The target is a benzene 1,2-dioxygenase from Spirochaetia, possibly a single domain of it. Its site is acidic and built mostly from loops, and the binder is a nanobody. Every structure and binding effect described here comes from computation, not measurement.

Target sequence: MAEKLASESEIKEGEVFTCNTRIGRVALTRLNGKICAFENTCTHDGGPLNGGKLEGSEIVCPRHGARFNMETGEATRMPATESIEVYPVQIEDGQVVVDLDA

Starting nanobody: EVQLVESGGGLVQPGGSLRLSCAASDYISSIRRIGWYRQAPGKGREFVAAILSNGYTIYADSVKGRFTISRDNSKNTVYLQMNSLRAEDTAVYYCAARLRDGSPSRYWGQGTQVTVSS

Backbone model:
Amino acid sequence: MAEKLASESEIKEGEVFTCNTRIGRVALTRLNGKICAFENTCTHDGGPLNGGKLEGSEIVCPRHGARFNMETGEATRMPATESIEVYPVQIEDGQVVVDLDA
Amino acid sequence: EVQLVESGGGLVQPGGSLRLSCAASDYISSIRRIGWYRQAPGKGREFVAAILSNGYTIYADSVKGRFTISRDNSKNTVYLQMNSLRAEDTAVYYCAARLRDGSPSRYWGQGTQVTVSS
């Protein structure tokens, strides 16, 4: 079901907003004006992604350099080979509402 | 389409163990991610554990060190070994899978009840 995770104003370009949710760690970011929600877990080592660099539409895992597309979840650079989860986002009354069960 | 059938639930005393099974109707290699979620009465479904196609495992903090997810590819089955069970582990446990076919949907089993009570 869709759940409010943040105010829209808290989510900025080039920054990662982190949430602990019932389905695990989730990250939010603004990418070219659009808010993306994705799994805040590197599929290579299980650690968080929120300490990594943002490069274009991708986030770089800070420990071993795995890369993931934040819009599609696709792993785009070794050592990660499995996608991270991405979640549908809607903006309702200035709030970021995310379908964590999608 | 994949069908998932959970089994192994039951009534167990605190400190006890259970092993849940999730039998998949499709080859495990077509599954990108398979795992366990649980839902207690009046709560949303919460993540428990998952195993990725590369064998990597992910656990919720609340179950780390007590639960172990594993798979047997020859039986198309994923297991959840639950040790040191507590009353707060009481829930319906669901197996869920995502496929490699690009579908955004998760496929859910019907669930198996785990009750931890004296």

Numbering runs sequentially along each chain, with no antibody scheme. At the start, binder arginines in CDR1 and CDR3 pair with target Glu39, Glu82 and Glu85. CDR2 lies against target Glu82 and the Thr43–Gly46 loop, while the framework meets target Arg22 and Ile23.

Each variant is made from, and compared with, the best design so far, called the incumbent. Substituted residues are always the binder's, and their contact partners are the target's.

## Variant 1

Ser53→Arg replaces a CDR2 hydrogen bond donor to Glu82, and Ser103→Arg alters a CDR3 residue with no steady contact. Modeling suggests that the binder retains about the same affinity, so the starting design stays.

Arg53 forms a salt bridge with Glu82, while Arg103 finds no partner. Binder Arg33 loses its hydrogen bond to target Ser83, and binder Leu52 leaves Glu82, which may offset the new charge pair.

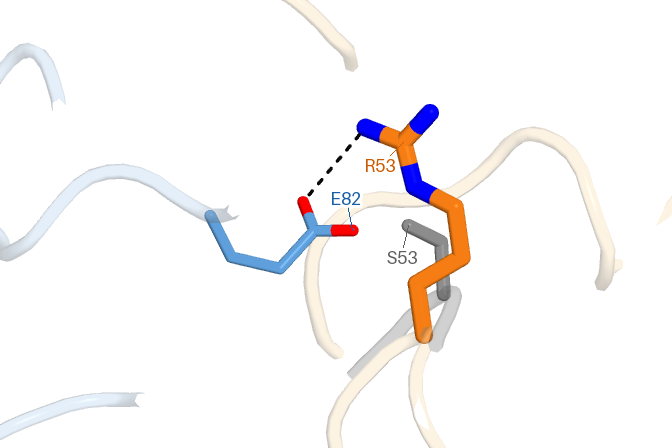
Ser53→Arg beside target Glu82, with the old side chain gray, the new one orange and target residues blue. Only one of the repeated predictions is pictured each time, with dashes for its possible hydrogen bonds; some don't hold up in repeat predictions, and the text doesn't count them.

## Variant 2

Tyr56→Phe accompanies Ser103→Arg. In CDR2, Tyr56 rests against Thr43 through Gly46 and hydrogen-bonds to the Asp45 and Gly46 backbone; Ser103 has no partner. The complex is predicted to form more readily, and this variant becomes the incumbent.

Phe56 still covers His44, Asp45 and Gly46, without the hydrogen bonds, and Arg103 remains unpaired. Ring packing may matter more here than the hydroxyl, though neither substitution is isolated.

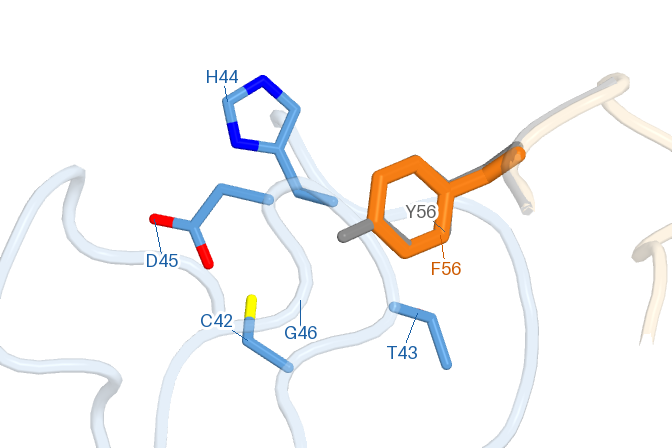
Tyr56→Phe against target Cys42 through Gly46.

## Variant 3

Here Arg32→Lys and Arg100→Pro are examined. Arg32, in CDR1, contacts Ser83 and pairs with Glu85, while Arg100, in CDR3, grazes Glu82. Modeled binding is diminished, and neither substitution is kept.

Lys32 hydrogen-bonds to Ser83 but misses Glu85, and Pro100 makes no lasting contact. Proline removes a positive charge and constrains the backbone, either of which could disadvantage CDR3.

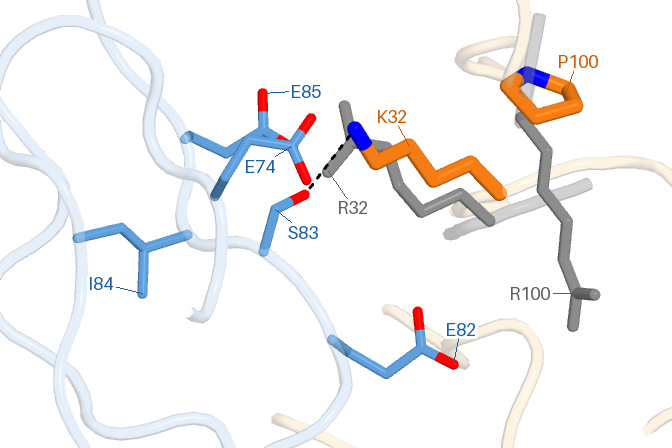
Arg32→Lys and Arg100→Pro near target Glu82, Ser83 and Glu85.

## Variant 4

Asn54→Gly removes a CDR2 side chain lying against Glu82, which Asn54 also binds through a backbone hydrogen bond. Phe56→Tyr restores the hydroxyl over His44 through Gly46. Predicted affinity drops sharply, and the incumbent stands.

No reliable binding arrangement emerges. Since the starting design accommodates Tyr56, suspicion falls on glycine loosening CDR2, but it is not tested alone.

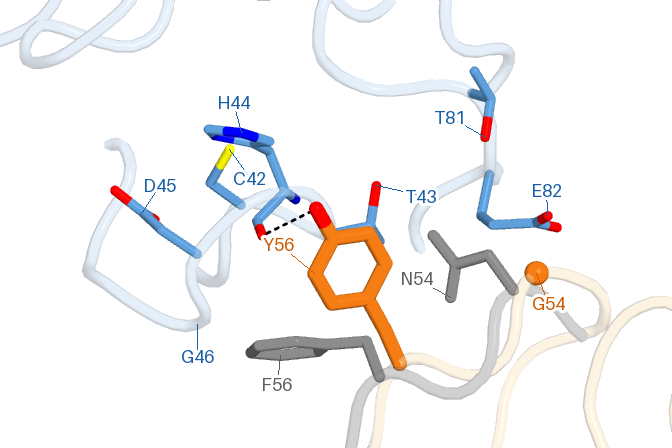
Asn54→Gly and Phe56→Tyr near target Thr43 through Gly46 and Glu82.

## Variant 5

Arg32→Tyr replaces the residue touching Ser83 and paired with Glu85, and Arg103→Val changes one with no partner. What the pair produces is much tighter predicted binding, and both are carried forward.

Neither new residue touches the target steadily, but the nanobody shifts. Its Arg33 leaves target Glu85 and Ser83 for a salt bridge with Glu82, and its Ser53 adds a backbone hydrogen bond to that glutamate. The benefit probably comes from this reseating, whichever substitution drives it.

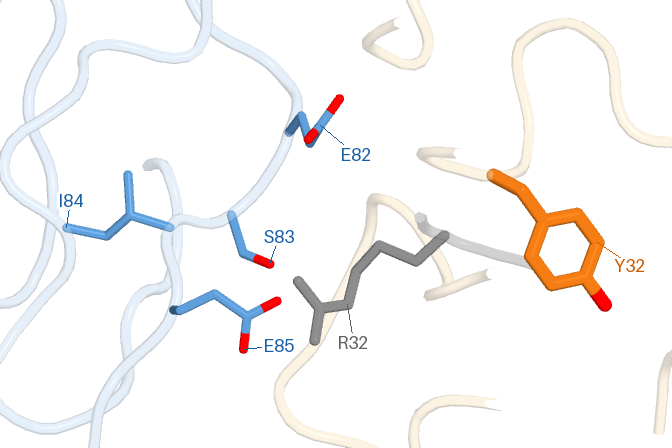
Arg32→Tyr beside target Glu82 through Glu85.

## Variant 6

Asn54→Tyr comes with Asp101→Leu. Asn54 now hydrogen-bonds to the Thr43 and His44 backbone, while Asp101, in CDR3, brushes Thr81 and Ser83. The verdict is that this variant is expected to bind far worse, so it is dropped.

The model cannot place it with confidence. Tyrosine may be a poor stand-in for a compact amide that binds backbone, and leucine may disturb CDR3.

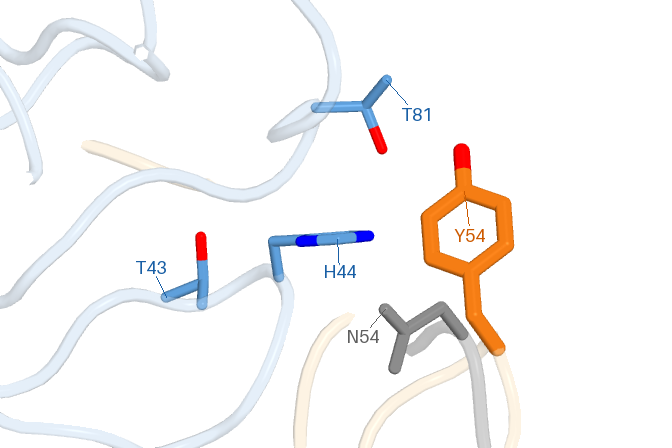
Asn54→Tyr near target Thr43, His44 and Thr81, overlaid on the earlier pose.

## Variant 7

Arg33→Lys alters the CDR1 residue bridging Glu39 and Glu82, and Leu52→Val shortens the CDR2 side chain against Thr43 and Glu82. Modeling suggests a large loss of affinity, leaving the incumbent in place.

The binder's position becomes uncertain. Lysine keeps the charge but lacks arginine's broad guanidinium group, and valine has less reach, so even these conservative changes may break the fit.

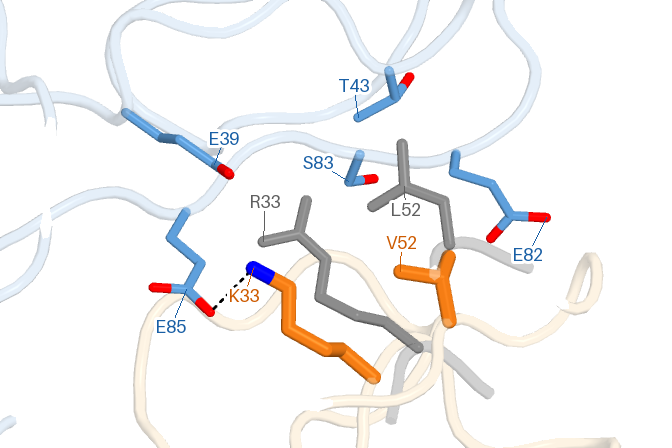
Arg33→Lys and Leu52→Val near target Glu39, Thr43 and Glu82.

## Variant 8

Ser53→Asn changes a residue holding Glu82 through both backbone and side chain, and Asp101→His changes one lightly touching Thr81 and Ser83. The complex is predicted to form far less readily, and both are discarded.

No dependable pose results. Both replacements are larger, so crowding around target Glu82 and Ser83 is plausible but unconfirmed.

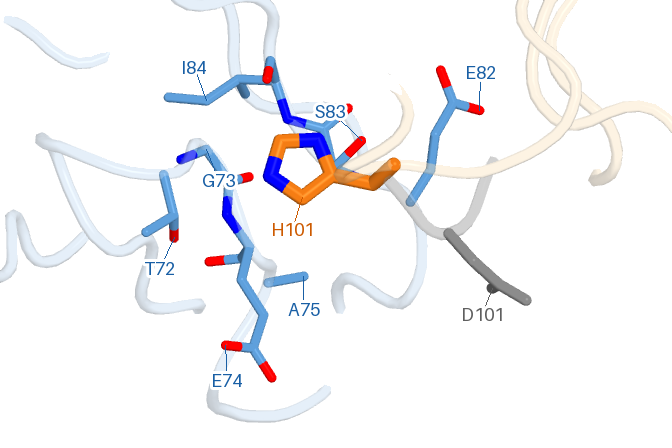
Asp101→His near target Glu74, Ala75 and Ser83, overlaid on the earlier pose.

## Variant 9

Ile58→Leu and Val103→Arg are considered together. Ile58, in CDR2, sits against Gly46, and Val103 has no steady contact. Computed binding is enhanced, making this the incumbent.

Leu58 keeps Gly46 and also reaches Thr41, perhaps because its branch lies farther from the backbone. Arg103 again has no partner, though its charge could favor an acidic target from a distance. Their contributions cannot be separated.

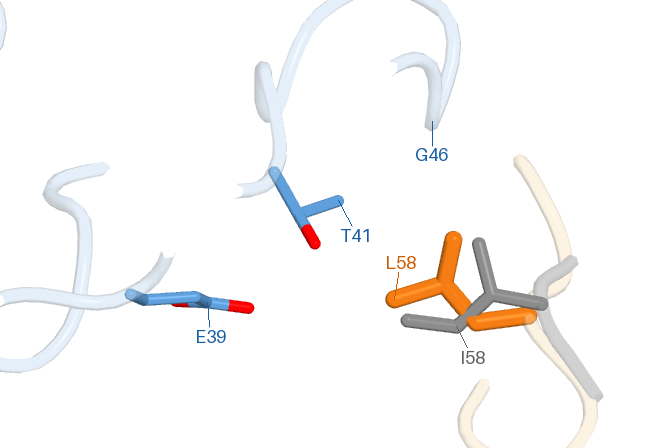
Ile58→Leu beside target Glu39, Thr41 and Gly46.

## Variant 10

Leu52→Ser and Leu58→His replace the leucines lying against Thr43 and Glu82, and against Thr41 and Gly46, respectively. Predicted affinity falls steeply, and the leucines stay.

The model finds no convincing complex. These polar replacements probably give up the nonpolar packing that seats CDR2.

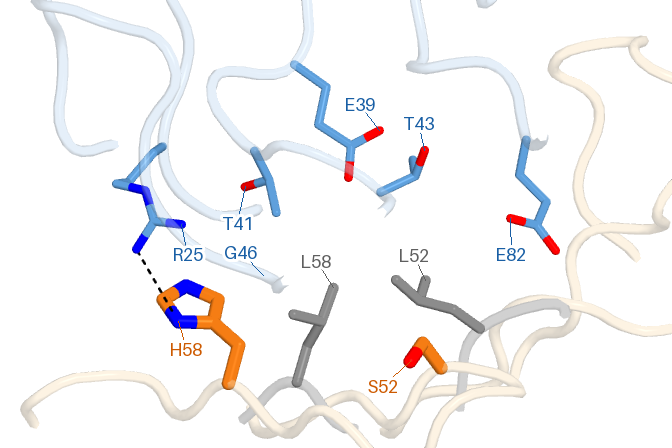
Leu52→Ser and Leu58→His near target Thr41, Thr43, Gly46 and Glu82.

## Variant 11

Arg100→Thr and Arg106→His both change CDR3. Arg100 now rests on Glu82 and uses its backbone to hydrogen-bond with Ser83, while Arg106 pairs with Glu85. The result is much weaker predicted binding, so the incumbent holds.

Thr100 still touches Glu82 but loses Ser83, and His106 offers Glu85 only a hydrogen bond. The pose shifts, separating binder Arg33 and Leu52 from their holds on Glu82. Reduced positive charge is a likely contributor.

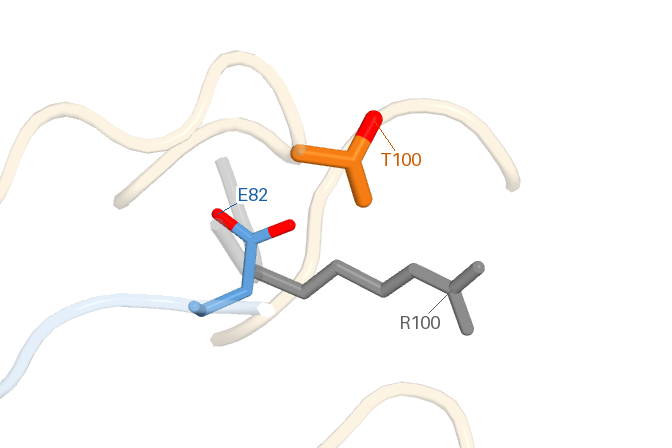
Arg100→Thr beside target Glu82, with the old binder overlaid on the new pose.

## Variant 12

Ser53→His replaces a hydrogen-bonding partner of Glu82, and Gly102→Asn adds a side chain where the CDR3 backbone binds Ser83. This variant is expected to bind considerably worse and is set aside.

His53 only skims Thr43 and Glu82, while Asn102 binds the Ala75 and Ser83 backbone. The nanobody moves, losing its Arg33 salt bridge to Glu82 and its Leu52 packing. The added bulk seems to gain peripheral contacts at the expense of central ones.

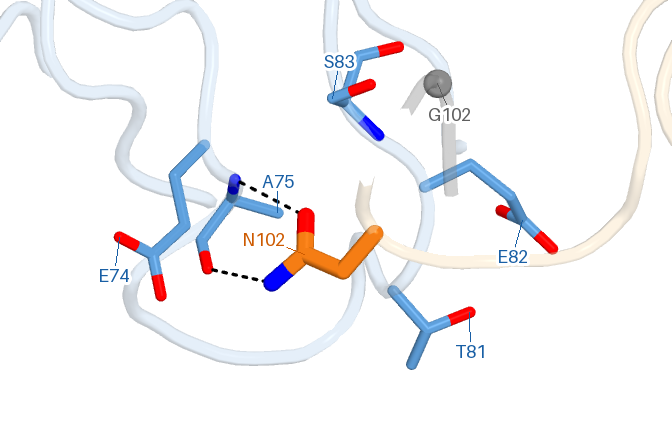
Gly102→Asn near target Ala75 and Ser83, with the old binder overlaid on the new pose.

## Variant 13

Arg33→Ser removes the side chain linking Glu39 and Glu82, and Gly102→Ser alters the backbone partner of Ser83. Modeling suggests that the binder loses much of its affinity, and neither is retained.

Ser33 has no stable contact, and Ser102 merely grazes Glu82. In the shifted pose, binder Tyr32 takes over target Thr43 and Glu82 from binder Leu52, apparently without making up for the missing salt bridges.

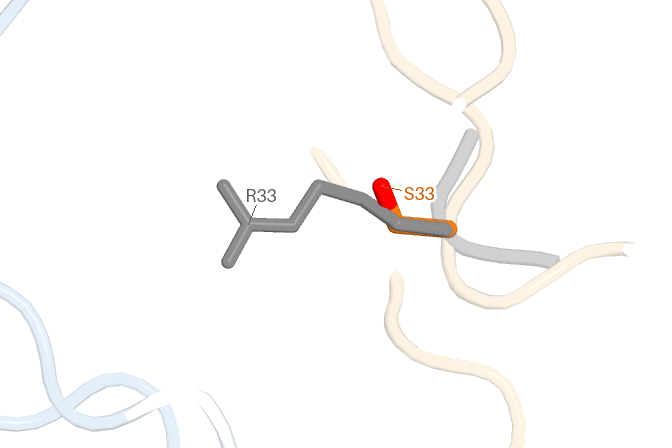
Arg33→Ser, with the old binder overlaid on the new pose and no target residue close enough to draw.

## Variant 14

Arg98→Asp reverses a CDR3 charge that pairs with Glu82 and Glu85 and hydrogen-bonds to Ser83. Asp101→Glu lengthens a residue whose backbone binds Ser83. The complex is predicted to form much less readily, so the incumbent remains.

No trustworthy pose is found. Repulsion between Asp98 and the target's glutamates is the simplest explanation, although Glu101 may contribute.

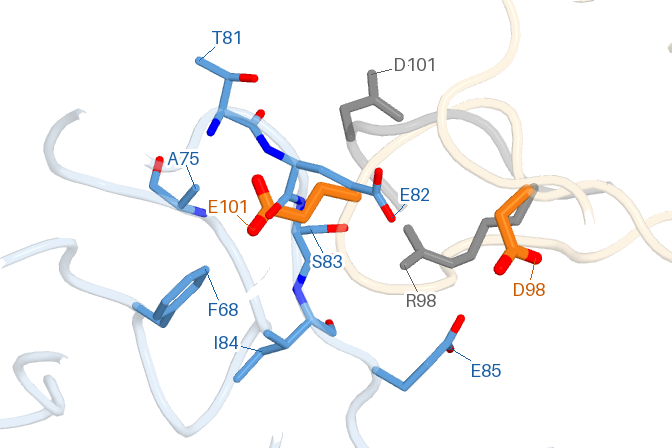
Arg98→Asp and Asp101→Glu near target Glu82, Ser83 and Glu85, overlaid on the earlier pose.

## Variant 15

This variant examines Arg33→Gln, at the bridge between Glu39 and Glu82, and Leu52→Asn, against Thr43 and Glu82. Modeled binding is greatly diminished, and both are rejected.

Gln33 has no steady partner, and Asn52 scarcely reaches Thr43. Binder Ser53 also releases target Glu82, and binder Asn54 releases target Thr43. Neutral amides seem to supply neither the charge nor the packing that supports these neighbors.

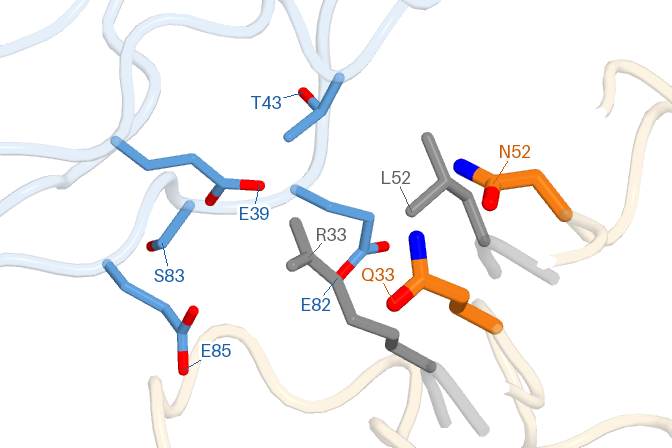
Arg33→Gln and Leu52→Asn near target Glu39, Thr43 and Glu82.

## Variant 16

Asn54→Tyr returns, now with Asp101→Thr. Asn54 binds the Thr43 and His44 backbone, and the Asp101 backbone binds Ser83. Predicted affinity goes down, and the incumbent is unchanged.

Tyr54 lies against His44 and Pro79 and hydrogen-bonds to the Pro79 backbone, so the ring can fit. However, Thr101 only brushes Thr81 through Ser83, and binder Gly102 also loses its bond to Ser83. The new contacts probably do not repay the lost backbone hydrogen bonds.

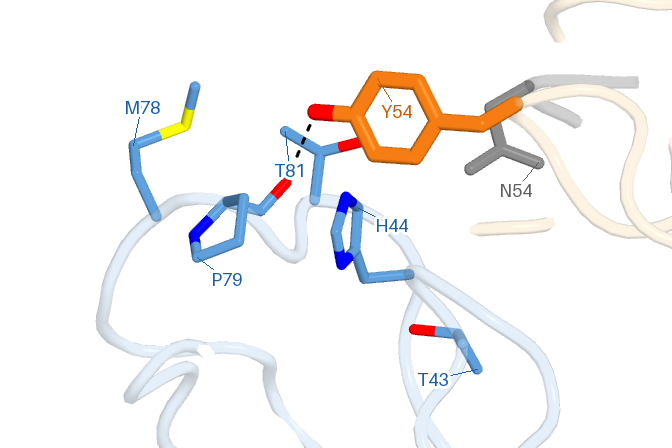
Asn54→Tyr near target Thr43, His44 and Pro79.

## Variant 17

Arg33→His and Arg106→Gln replace the arginines paired with Glu39 and Glu82, and with Glu85, respectively. Together they produce far weaker predicted binding and are not carried forward.

The complex cannot be modeled confidently. Glutamine is neutral and histidine mostly so, which presumably leaves these glutamates short of countercharges.

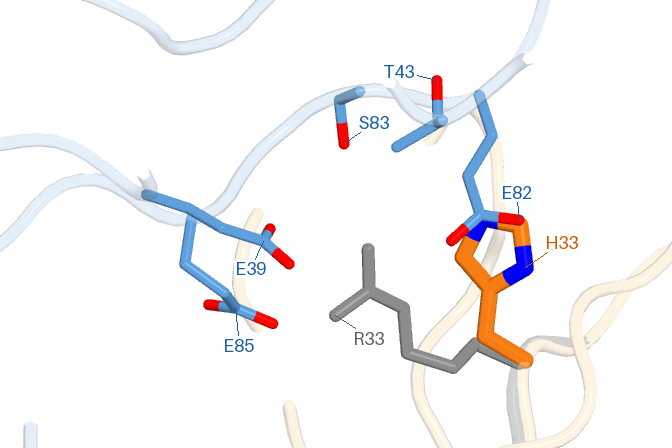
Arg33→His near target Glu39 and Glu82, overlaid on the earlier pose.

## Variant 18

Arg33→Tyr puts a ring at the link between Glu39 and Glu82, and Phe56→Trp enlarges the ring over Asp45 and Gly46. The upshot is far poorer predicted binding, and the incumbent stays.

Again the placement is uncertain. Tyrosine cannot form salt bridges, and tryptophan may be too bulky, though its own effect is unknown.

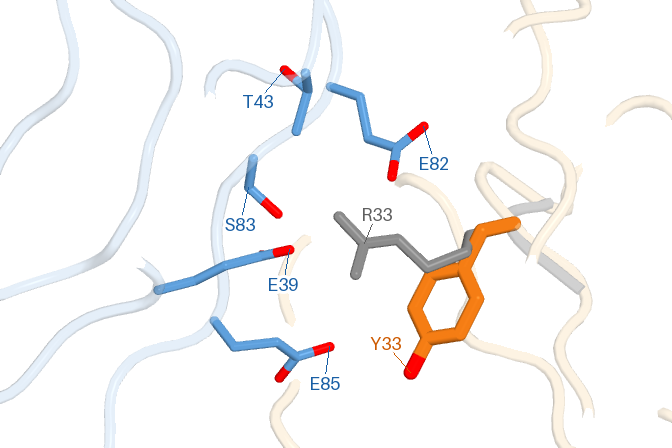
Arg33→Tyr near target Glu39 and Glu82, overlaid on the earlier pose.

## What the predictions favor

The best design is variant 9, carrying Arg32→Tyr, Tyr56→Phe, Ile58→Leu and Ser103→Arg. It has a confidently modeled interface and is predicted to bind far better than the start.

Final nanobody: EVQLVESGGGLVQPGGSLRLSCAASDYISSIYRIGWYRQAPGKGREFVAAILSNGFTLYADSVKGRFTISRDNSKNTVYLQMNSLRAEDTAVYYCAARLRDGRPSRYWGQGTQVTVSS

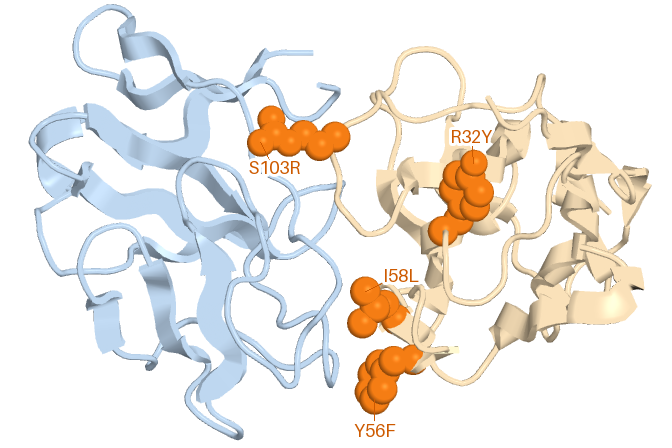
The final complex, with the target pale blue, the binder pale orange and side chains that differ from the start as orange spheres.

The predictions favor arginines positioned over the target's glutamates: binder Arg33 between Glu39 and Glu82, Arg98 between Glu82 and Glu85, and Arg106 at Glu85. Every variant replacing Arg33 fares much worse, even with lysine, though each carries a second substitution. Placement seems to matter more than charge alone, since the variant adding Arg53 gains nothing and the largest predicted gain accompanies the loss of Arg32.

In CDR2, they favor nonpolar Leu52, Phe56 and Leu58 against the target's Thr41–Gly46 stretch, with small, polar Ser53 holding Glu82 and Asn54 holding the Thr43 and His44 backbone. The binder's Arg100–Gly102 backbone binds target Ser83. Framework residues 45 to 47, never varied, meet target Arg22, Ile23 and Asp101.

With the caution that all substitutions come in pairs, the predictions argue against neutralizing or reversing the paired arginines, shortening Leu52, making either leucine polar, or changing the residues that hydrogen-bond to target Thr43, His44 and Ser83.